# Nanobody replacements against a bacterial cystatin domain-containing protein

The target is a cystatin domain-containing protein from bacteria.

Target sequence: MSNSTNLVGAFSPYTCKMSAEAEGAFKEAVDGLLGVTYSPVAVSQQVVAGMNYKFFCNTQAATRYPNNGAAIVSVYKPLKGAAHITHIQEV

Starting nanobody, numbered sequentially along the chain: EVQLVESGGGLVQPGGSLRLSCTTSTSISSLHRVGWYRQAPGKQRELVASITNKGRIIYADSMKGRFTISRDNARNTVFLEMNNLTTEDTAVYYCNALGLSYSGYYKNYWGQGTQVTVSS

Co-folded model of the target and the binder:
Amino acid sequence: MSNSTNLVGAFSPYTCKMSAEAEGAFKEAVDGLLGVTYSPVAVSQQVVAGMNYKFFCNTQAATRYPNNGAAIVSVYKPLKGAAHITHIQEV
Amino acid sequence: EVQLVESGGGLVQPGGSLRLSCTTSTSISSLHRVGWYRQAPGKQRELVASITNKGRIIYADSMKGRFTISRDNARNTVFLEMNNLTTEDTAVYYCNALGLSYSGYYKNYWGQGTQVTVSS
């Protein structure tokens, strides 16, 4: 969705080459998560007033044998302020 | 299964203040974060403020300096103190938490919302 005061682009194609900005936003957003480790392998991003990220992640539960899960972790990084998770979608 | 119950909404005049409360059914320290979103008529739901289990506070830029989020872990309650309210703050305010579900993945939990109306 876009409007005349906040231009919203399309989400980019996923890339495995994460920028320092994307890595920083991810680490900031997931700080303090317990019980599940999300390991991003690719990112898609959308320019808003700030940045929306979708991180395609491998998942591991801390108390289970390390077998495969996947999730898309959606993160919003505002122009000013901390990145935070907006949604997690199990794949 | 995490349940969230909001209270403290109501009608207030411009320049006034309100304090919203959100009580969680589980320990706040076991949730990654608890916070507040709001949705005005015809608008998308937007973050207002959030506090993580490590104590990091996140405010939307437009609320910075006017709104204060805090928590009382012993009472499983998160507060939003809203000061210097304007008519643009009129919205349904939703408590939100990001927590681990029984199925082993994180999900967002939402309260039913509390109406805040700023009108002269």

All structures and binding effects here are predictions from assessing modelled interfaces, not measurements.

## R56Y

Replacing Arg56 in CDR2 with tyrosine is expected to hurt binding badly. The arginine rests against the target's helical Glu28 and hydrogen-bonds to its backbone, which a stiff ring may be unable to imitate. The candidate has no reliable bound model, and the starting design remains the running best.

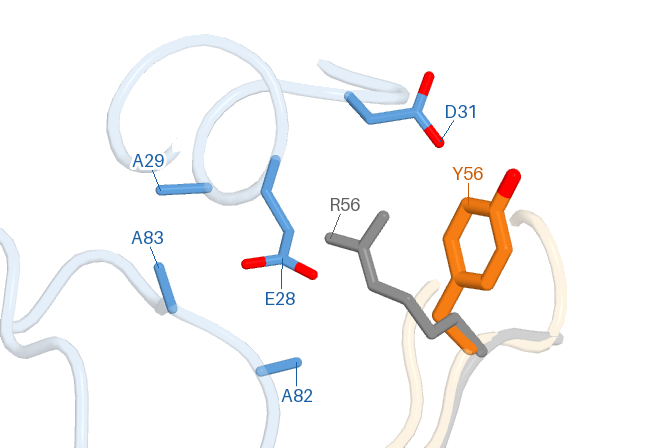
R56Y overlaid on the earlier pose, with the old side chain gray, the new one orange, and target residues including Glu28 and Asp31 blue. In every panel, a dashed line is a polar contact in that particular model; the description keeps to bonds found in a majority of the models.

## Y106L and N108S

With Y106L and N108S in CDR3, predicted affinity decreases sharply. Tyr106 lies against the target's Leu33, Leu34, Val36, Tyr38 and Ile88 and hydrogen-bonds to the Leu34 backbone, while Asn108 bonds to the backbone of target Thr86. Both bonds may be at risk, but the candidate cannot be placed with confidence.

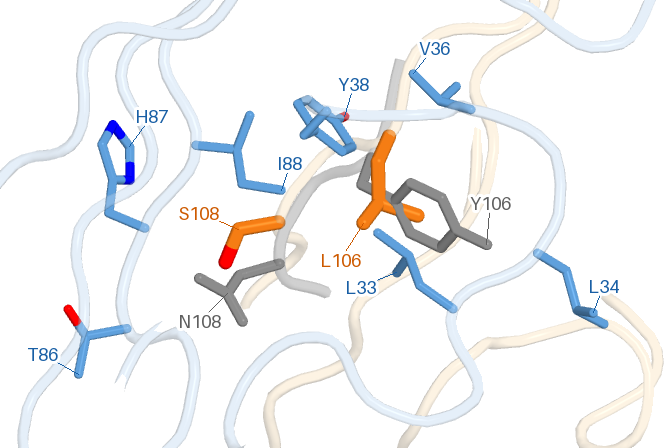
Y106L and N108S with target Leu33, Leu34, Tyr38 and Thr86.

## L100G

The CDR3 replacement L100G gives a much poorer predicted binder. Leu100 only grazes target Leu34 and Val36, so its contacts do not explain the loss, and the new binding geometry is uncertain. Glycine may make the loop too flexible.

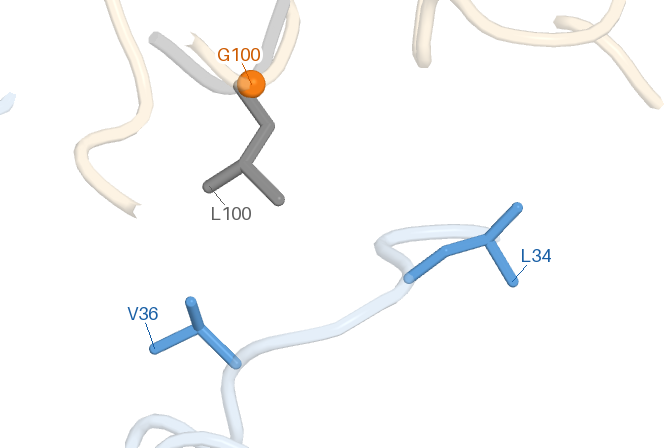
L100G overlaid on the earlier pose, beside target Leu34 and Val36.

## Y106L

Carrying Y106L alone, the nanobody is predicted to bind far more weakly. No dependable complex emerges, even with Asn108 intact. Leucine is hydrophobic but lacks tyrosine's ring and polar tip, which suggests that the target patch around Leu33 and Tyr38 needs more than a greasy partner.

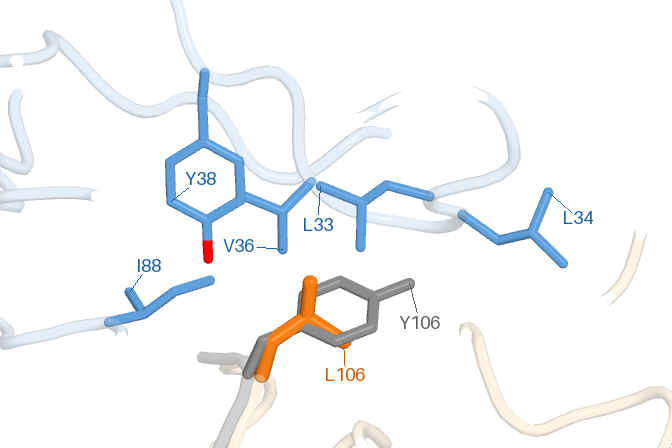
Y106L overlaid on the earlier pose, among target Leu33, Leu34, Val36, Tyr38 and Ile88.

## N53H and Y106F

Pairing N53H in CDR2 with Y106F in CDR3 is expected to hurt greatly. Asn53 hydrogen-bonds to the backbone of target Gly32, and histidine changes that geometry. Phenylalanine keeps the ring of Tyr106 but drops its hydroxyl. Either could be responsible, and the model is too uncertain to show new contacts.

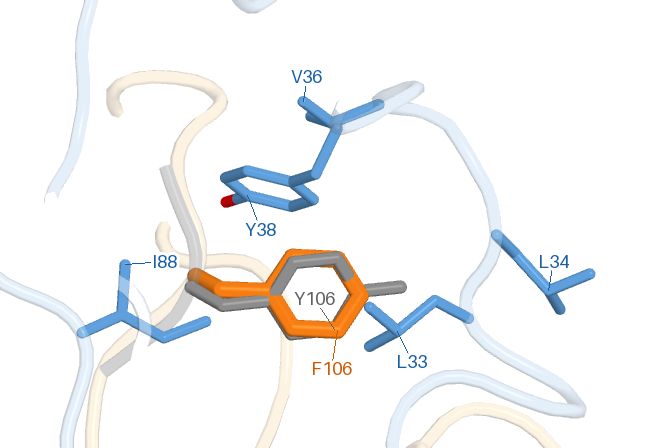
Y106F overlaid on the earlier pose, near target Leu33, Leu34 and Tyr38.

## N108E

Predicted affinity increases with N108E in CDR3. Asparagine hydrogen-bonds to the backbone of target Thr86, whereas glutamate only brushes Thr86 and His87 on that strand. The contacts therefore do not account for the gain, although an acid could suit the nearby histidine. This candidate becomes the running best.

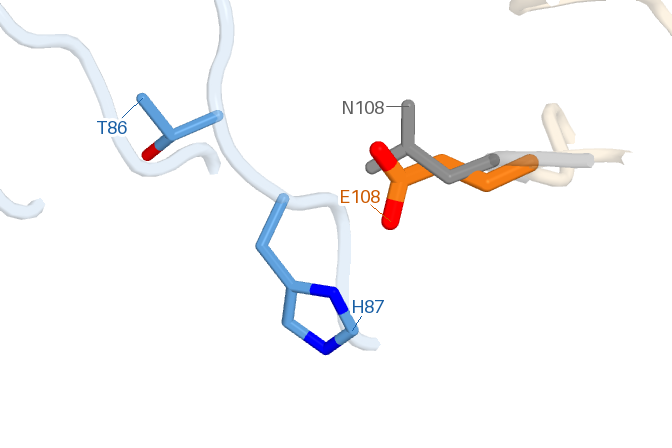
N108E beside target Thr86 and His87.

## H32F, R33Q, I58A and Y106H

Combining H32F and R33Q in CDR1, I58A in CDR2 and Y106H in CDR3 yields a better predicted binder. Phe32 gives up histidine's hydrogen bond to the target's Leu33 backbone but covers more surface, from Val30 through Leu33. Gln33 keeps arginine's bond to the target's Ile85 backbone and adds packing against His84, which Ala58 still touches despite its smaller size.

His106 retains most of tyrosine's packing and the bond to the target's Leu34 backbone, and adds a hydrogen bond to Tyr38. Elsewhere, framework Leu47 meets target Tyr76, and Glu108 engages target His87 and the Ile88 backbone. No single replacement can take the credit, and all four are carried forward.

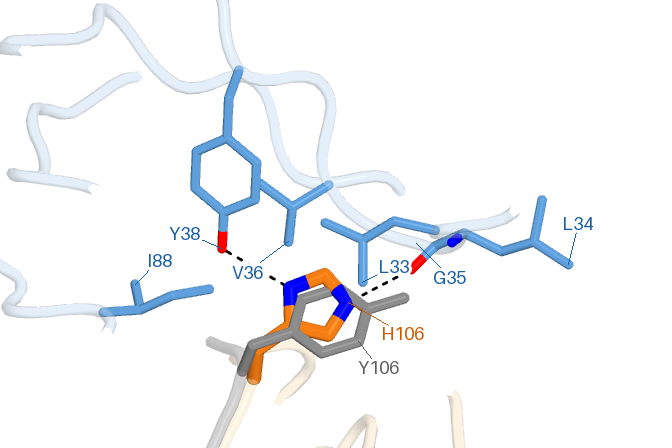
Y106H among target Leu33, Leu34, Val36, Tyr38 and Ile88.

## S50R and N53A

The CDR2 pair S50R and N53A lowers predicted affinity steeply. Where serine hardly reaches target His84, Arg50 lies against it and bonds to the Ala83 backbone. However, Ala53 loses the bond to target Gly32, and the binder's Lys54, Arg56 and Glu108 lose contacts with target Gly32, Ala82 and Ile88, respectively. These losses appear to outweigh the local gain.

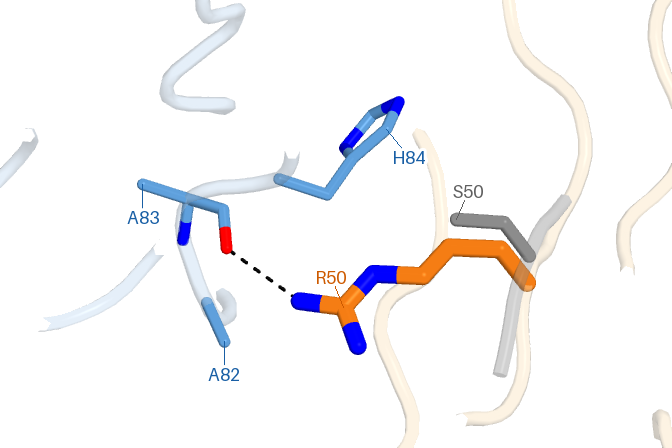
S50R with target Ala82, Ala83 and His84.

## S50V

S50V in CDR2 is expected to hurt severely. Serine's faint contact with target His84 offers little explanation, and the candidate has no trustworthy placement. A branched, nonpolar side chain may fit poorly where the small hydroxyl sits.

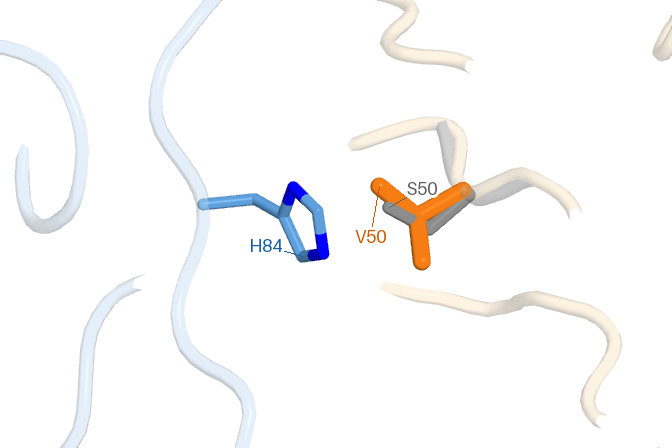
S50V overlaid on the earlier pose, next to target His84.

## F32W, N53Y, G104F and H106Y

A candidate with F32W, N53Y, G104F and H106Y, spanning all three CDRs, is predicted to bind much more weakly. In the running best, Phe32, Asn53 and His106 contact the target between Val30 and Tyr38, and Gly104 skims target Gly35, Val36, Ala61 and Thr63. Every replacement adds bulk, so crowding is plausible, though no reliable complex confirms it.

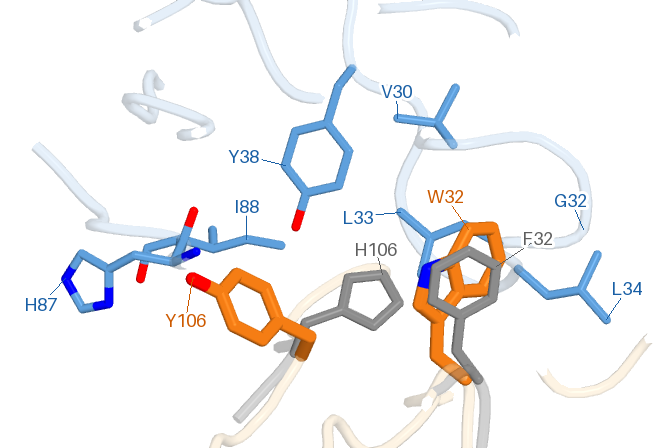
H106Y and F32W overlaid on the earlier pose, with target Val30, Leu33, Tyr38 and Ile88.

## Q33M

Q33M in CDR1 makes a poorer predicted binder. Methionine touches target Ile85 but loses glutamine's hydrogen bond to that residue's backbone and its packing against His84. The binder's Glu108 also loses its bond to target Ile88. This strand seems to prefer a hydrogen-bonding partner to hydrophobic contact alone.

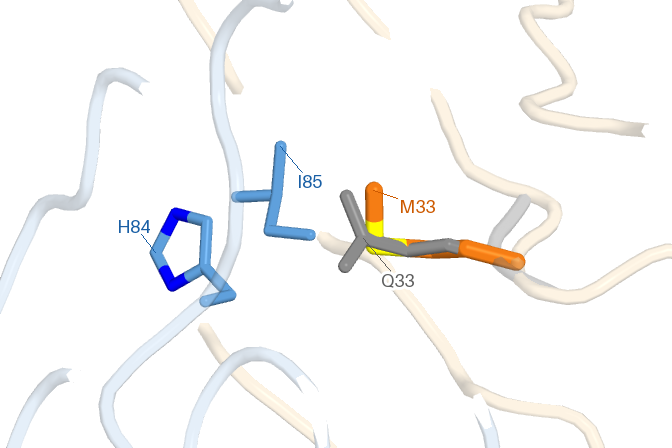
Q33M beside target His84 and Ile85.

## F32D

Predicted affinity falls a long way with F32D in CDR1. Phenylalanine spans target Val30 through Leu33, but aspartate reaches only Leu33. The likely costs are lost packing and a negative charge near target Asp31. A new bond from framework Asp61 to the target's Leu79 backbone does not compensate.

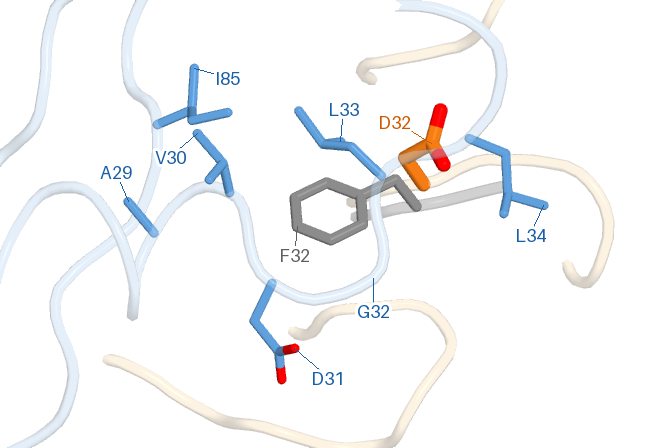
F32D with target Ala29 through Leu34 and Ile85.

## S50Y

With S50Y in CDR2, the nanobody is predicted to bind more weakly. Tyrosine presses against target His84, which serine only grazes, and bonds to the Ala83 backbone. Meanwhile, the binder's Leu47, Ala58 and Glu108 lose contacts with target Tyr76, His84 and Ile88, respectively. The ring may win its contacts by shifting the rest of the interface.

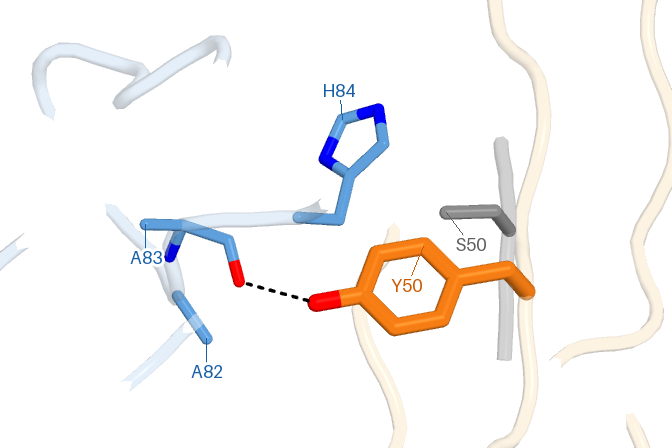
S50Y near target Ala82, Ala83 and His84.

## F32M and S50R

Together, F32M in CDR1 and S50R in CDR2 are expected to hurt considerably. A flexible chain replaces the ring covering target Val30 through Leu33, and a long cation replaces the serine near target His84. The resulting pose is uncertain, and the two effects cannot be separated.

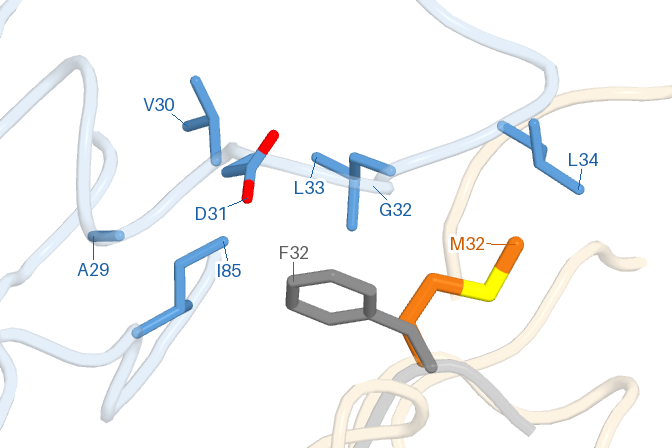
F32M with target Val30, Asp31, Gly32 and Leu33.

## F32Y and E108N

Predicted affinity decreases when F32Y in CDR1 accompanies the CDR3 reversion E108N. Tyr32 keeps the ring's packing, reaches target Ile85 and bonds to the Ala29 and Asp31 backbones, but the binder's Asn53 loses its bond to target Gly32. Asn108 still bonds to target His87, yet stops packing against it and trades the Ile88 backbone for that of Thr86. Undoing an earlier gain may explain the decline, so tyrosine's own effect stays open.

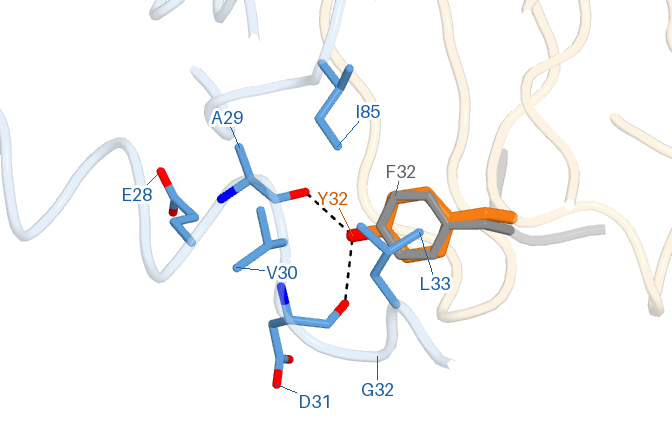
F32Y with target Glu28 through Leu33 and Ile85.

## T52D and K107R

The candidate bearing T52D in CDR2 and K107R in CDR3 is predicted to bind more tightly. Thr52 has no lasting target contact, whereas Asp52 settles against target His84, a plausible partner for a carboxylate. Neither lysine nor arginine at position 107 holds a contact.

The binder's Gln33 and Ala58 gain packing against target Ile85 and Pro78, respectively, while Asn53 and Lys54 let go of target Gly32. The contacts point toward Asp52, but neither replacement is tested alone. Both enter the running best.

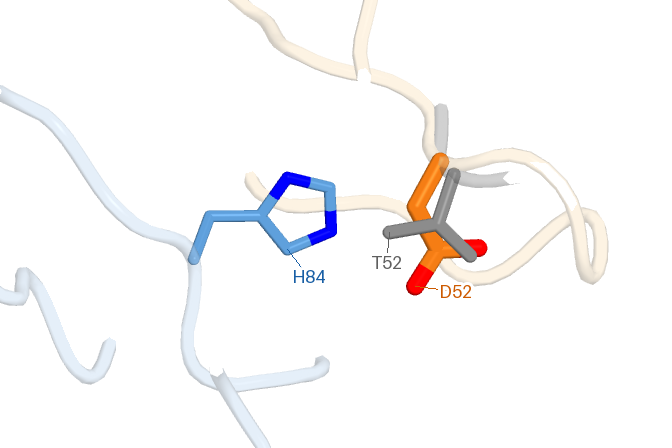
T52D next to target His84.

## I51V, K54R, I57F and L100A

Making I51V, K54R and I57F in CDR2 with L100A in CDR3 gives a far poorer predicted binder. Beforehand, Ile51 brushes target His84, Lys54 forms a salt bridge with target Asp31, Ile57 pairs backbone to backbone with target Ala82, and Leu100 rests on target Gly35. The replacements preserve charge, so altered shape may be the problem, but there is no dependable model to locate it.

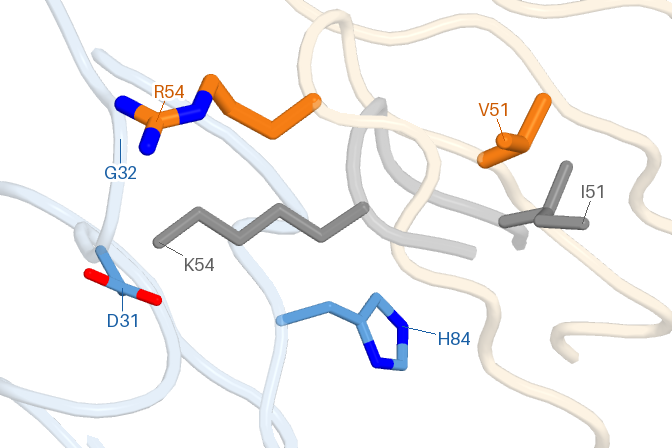
K54R and I51V with target Asp31, Gly32 and His84.

## D52R and R56N

D52R and R56N in CDR2 bring a large drop in predicted affinity. Arg56 forms a salt bridge with target Asp31, bonds to the Glu28 and Asp31 backbones, and contacts Ala82 and His84. Asparagine lacks that charge and reach, while Arg52 reverses the charge beside target His84. Either could matter, and the candidate's pose is unresolved.

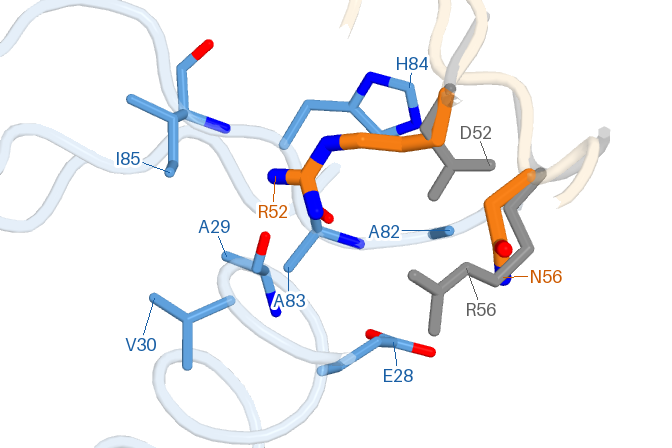
R56N and D52R overlaid on the earlier pose, near target Glu28, Ala82 and His84.

## D52N, A58S, Y59I and L98F

The set of D52N, A58S and Y59I in CDR2 and L98F in CDR3 is expected to hurt heavily. Asn52 leaves target His84 and only grazes Asp31. Ser58 exchanges packing against target Pro78 for a bond to the Ala82 backbone, and position 59 stays peripheral. Phe98 adds target Thr86 and His87 to leucine's contacts with Ile85 and Ile88.

Among other shifts, the binder's Arg56 loses its backbone bond to target His84, and Glu108 stops packing against target His87. The new contacts may come at the expense of more useful ones, though no single replacement can be blamed.

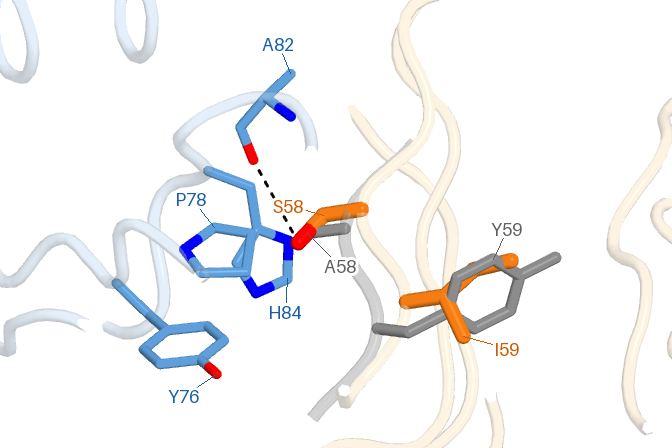
A58S and Y59I with target Tyr76, Pro78, Ala82 and His84.

## The final design and what the target favors

The overall best is the candidate that adds T52D and K107R to the earlier H32F, R33Q, I58A, Y106H and N108E. It is predicted to bind far more tightly than the start, and its interface is modelled with confidence.

Final sequence: EVQLVESGGGLVQPGGSLRLSCTTSTSISSLFQVGWYRQAPGKQRELVASIDNKGRIAYADSMKGRFTISRDNARNTVFLEMNNLTTEDTAVYYCNALGLSYSGYHREYWGQGTQVTVSS

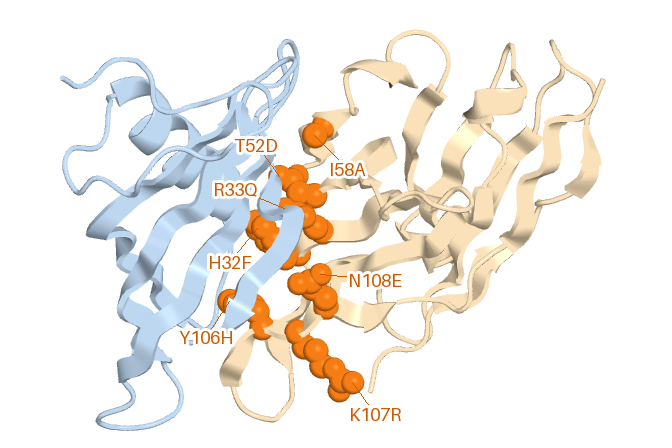
The whole final complex, with the target pale blue, the binder pale orange and side chains that differ from the start as orange spheres.

Along the target's Glu28 to Tyr38 stretch, the predictions favor a flat hydrophobic ring at binder position 32 and a ring that can hydrogen-bond, such as histidine, at 106. The binder's Lys54 and Arg56 supply positive charge opposite target Asp31.

Along the target's His84 to Ile88 strand, they favor polar partners on the binder: glutamine at 33, a small serine at 50, which hydrogen-bonds to His84 in the final model, glutamate at 108 and probably aspartate at 52. The binder's Leu98 adds hydrophobic packing.

The predictions argue against aspartate at binder position 32, methionine at 33, valine or tyrosine at 50, tyrosine at 56, glycine at 100 and leucine at 106. More broadly, they disfavor larger side chains that gain local contacts while costing hydrogen bonds elsewhere.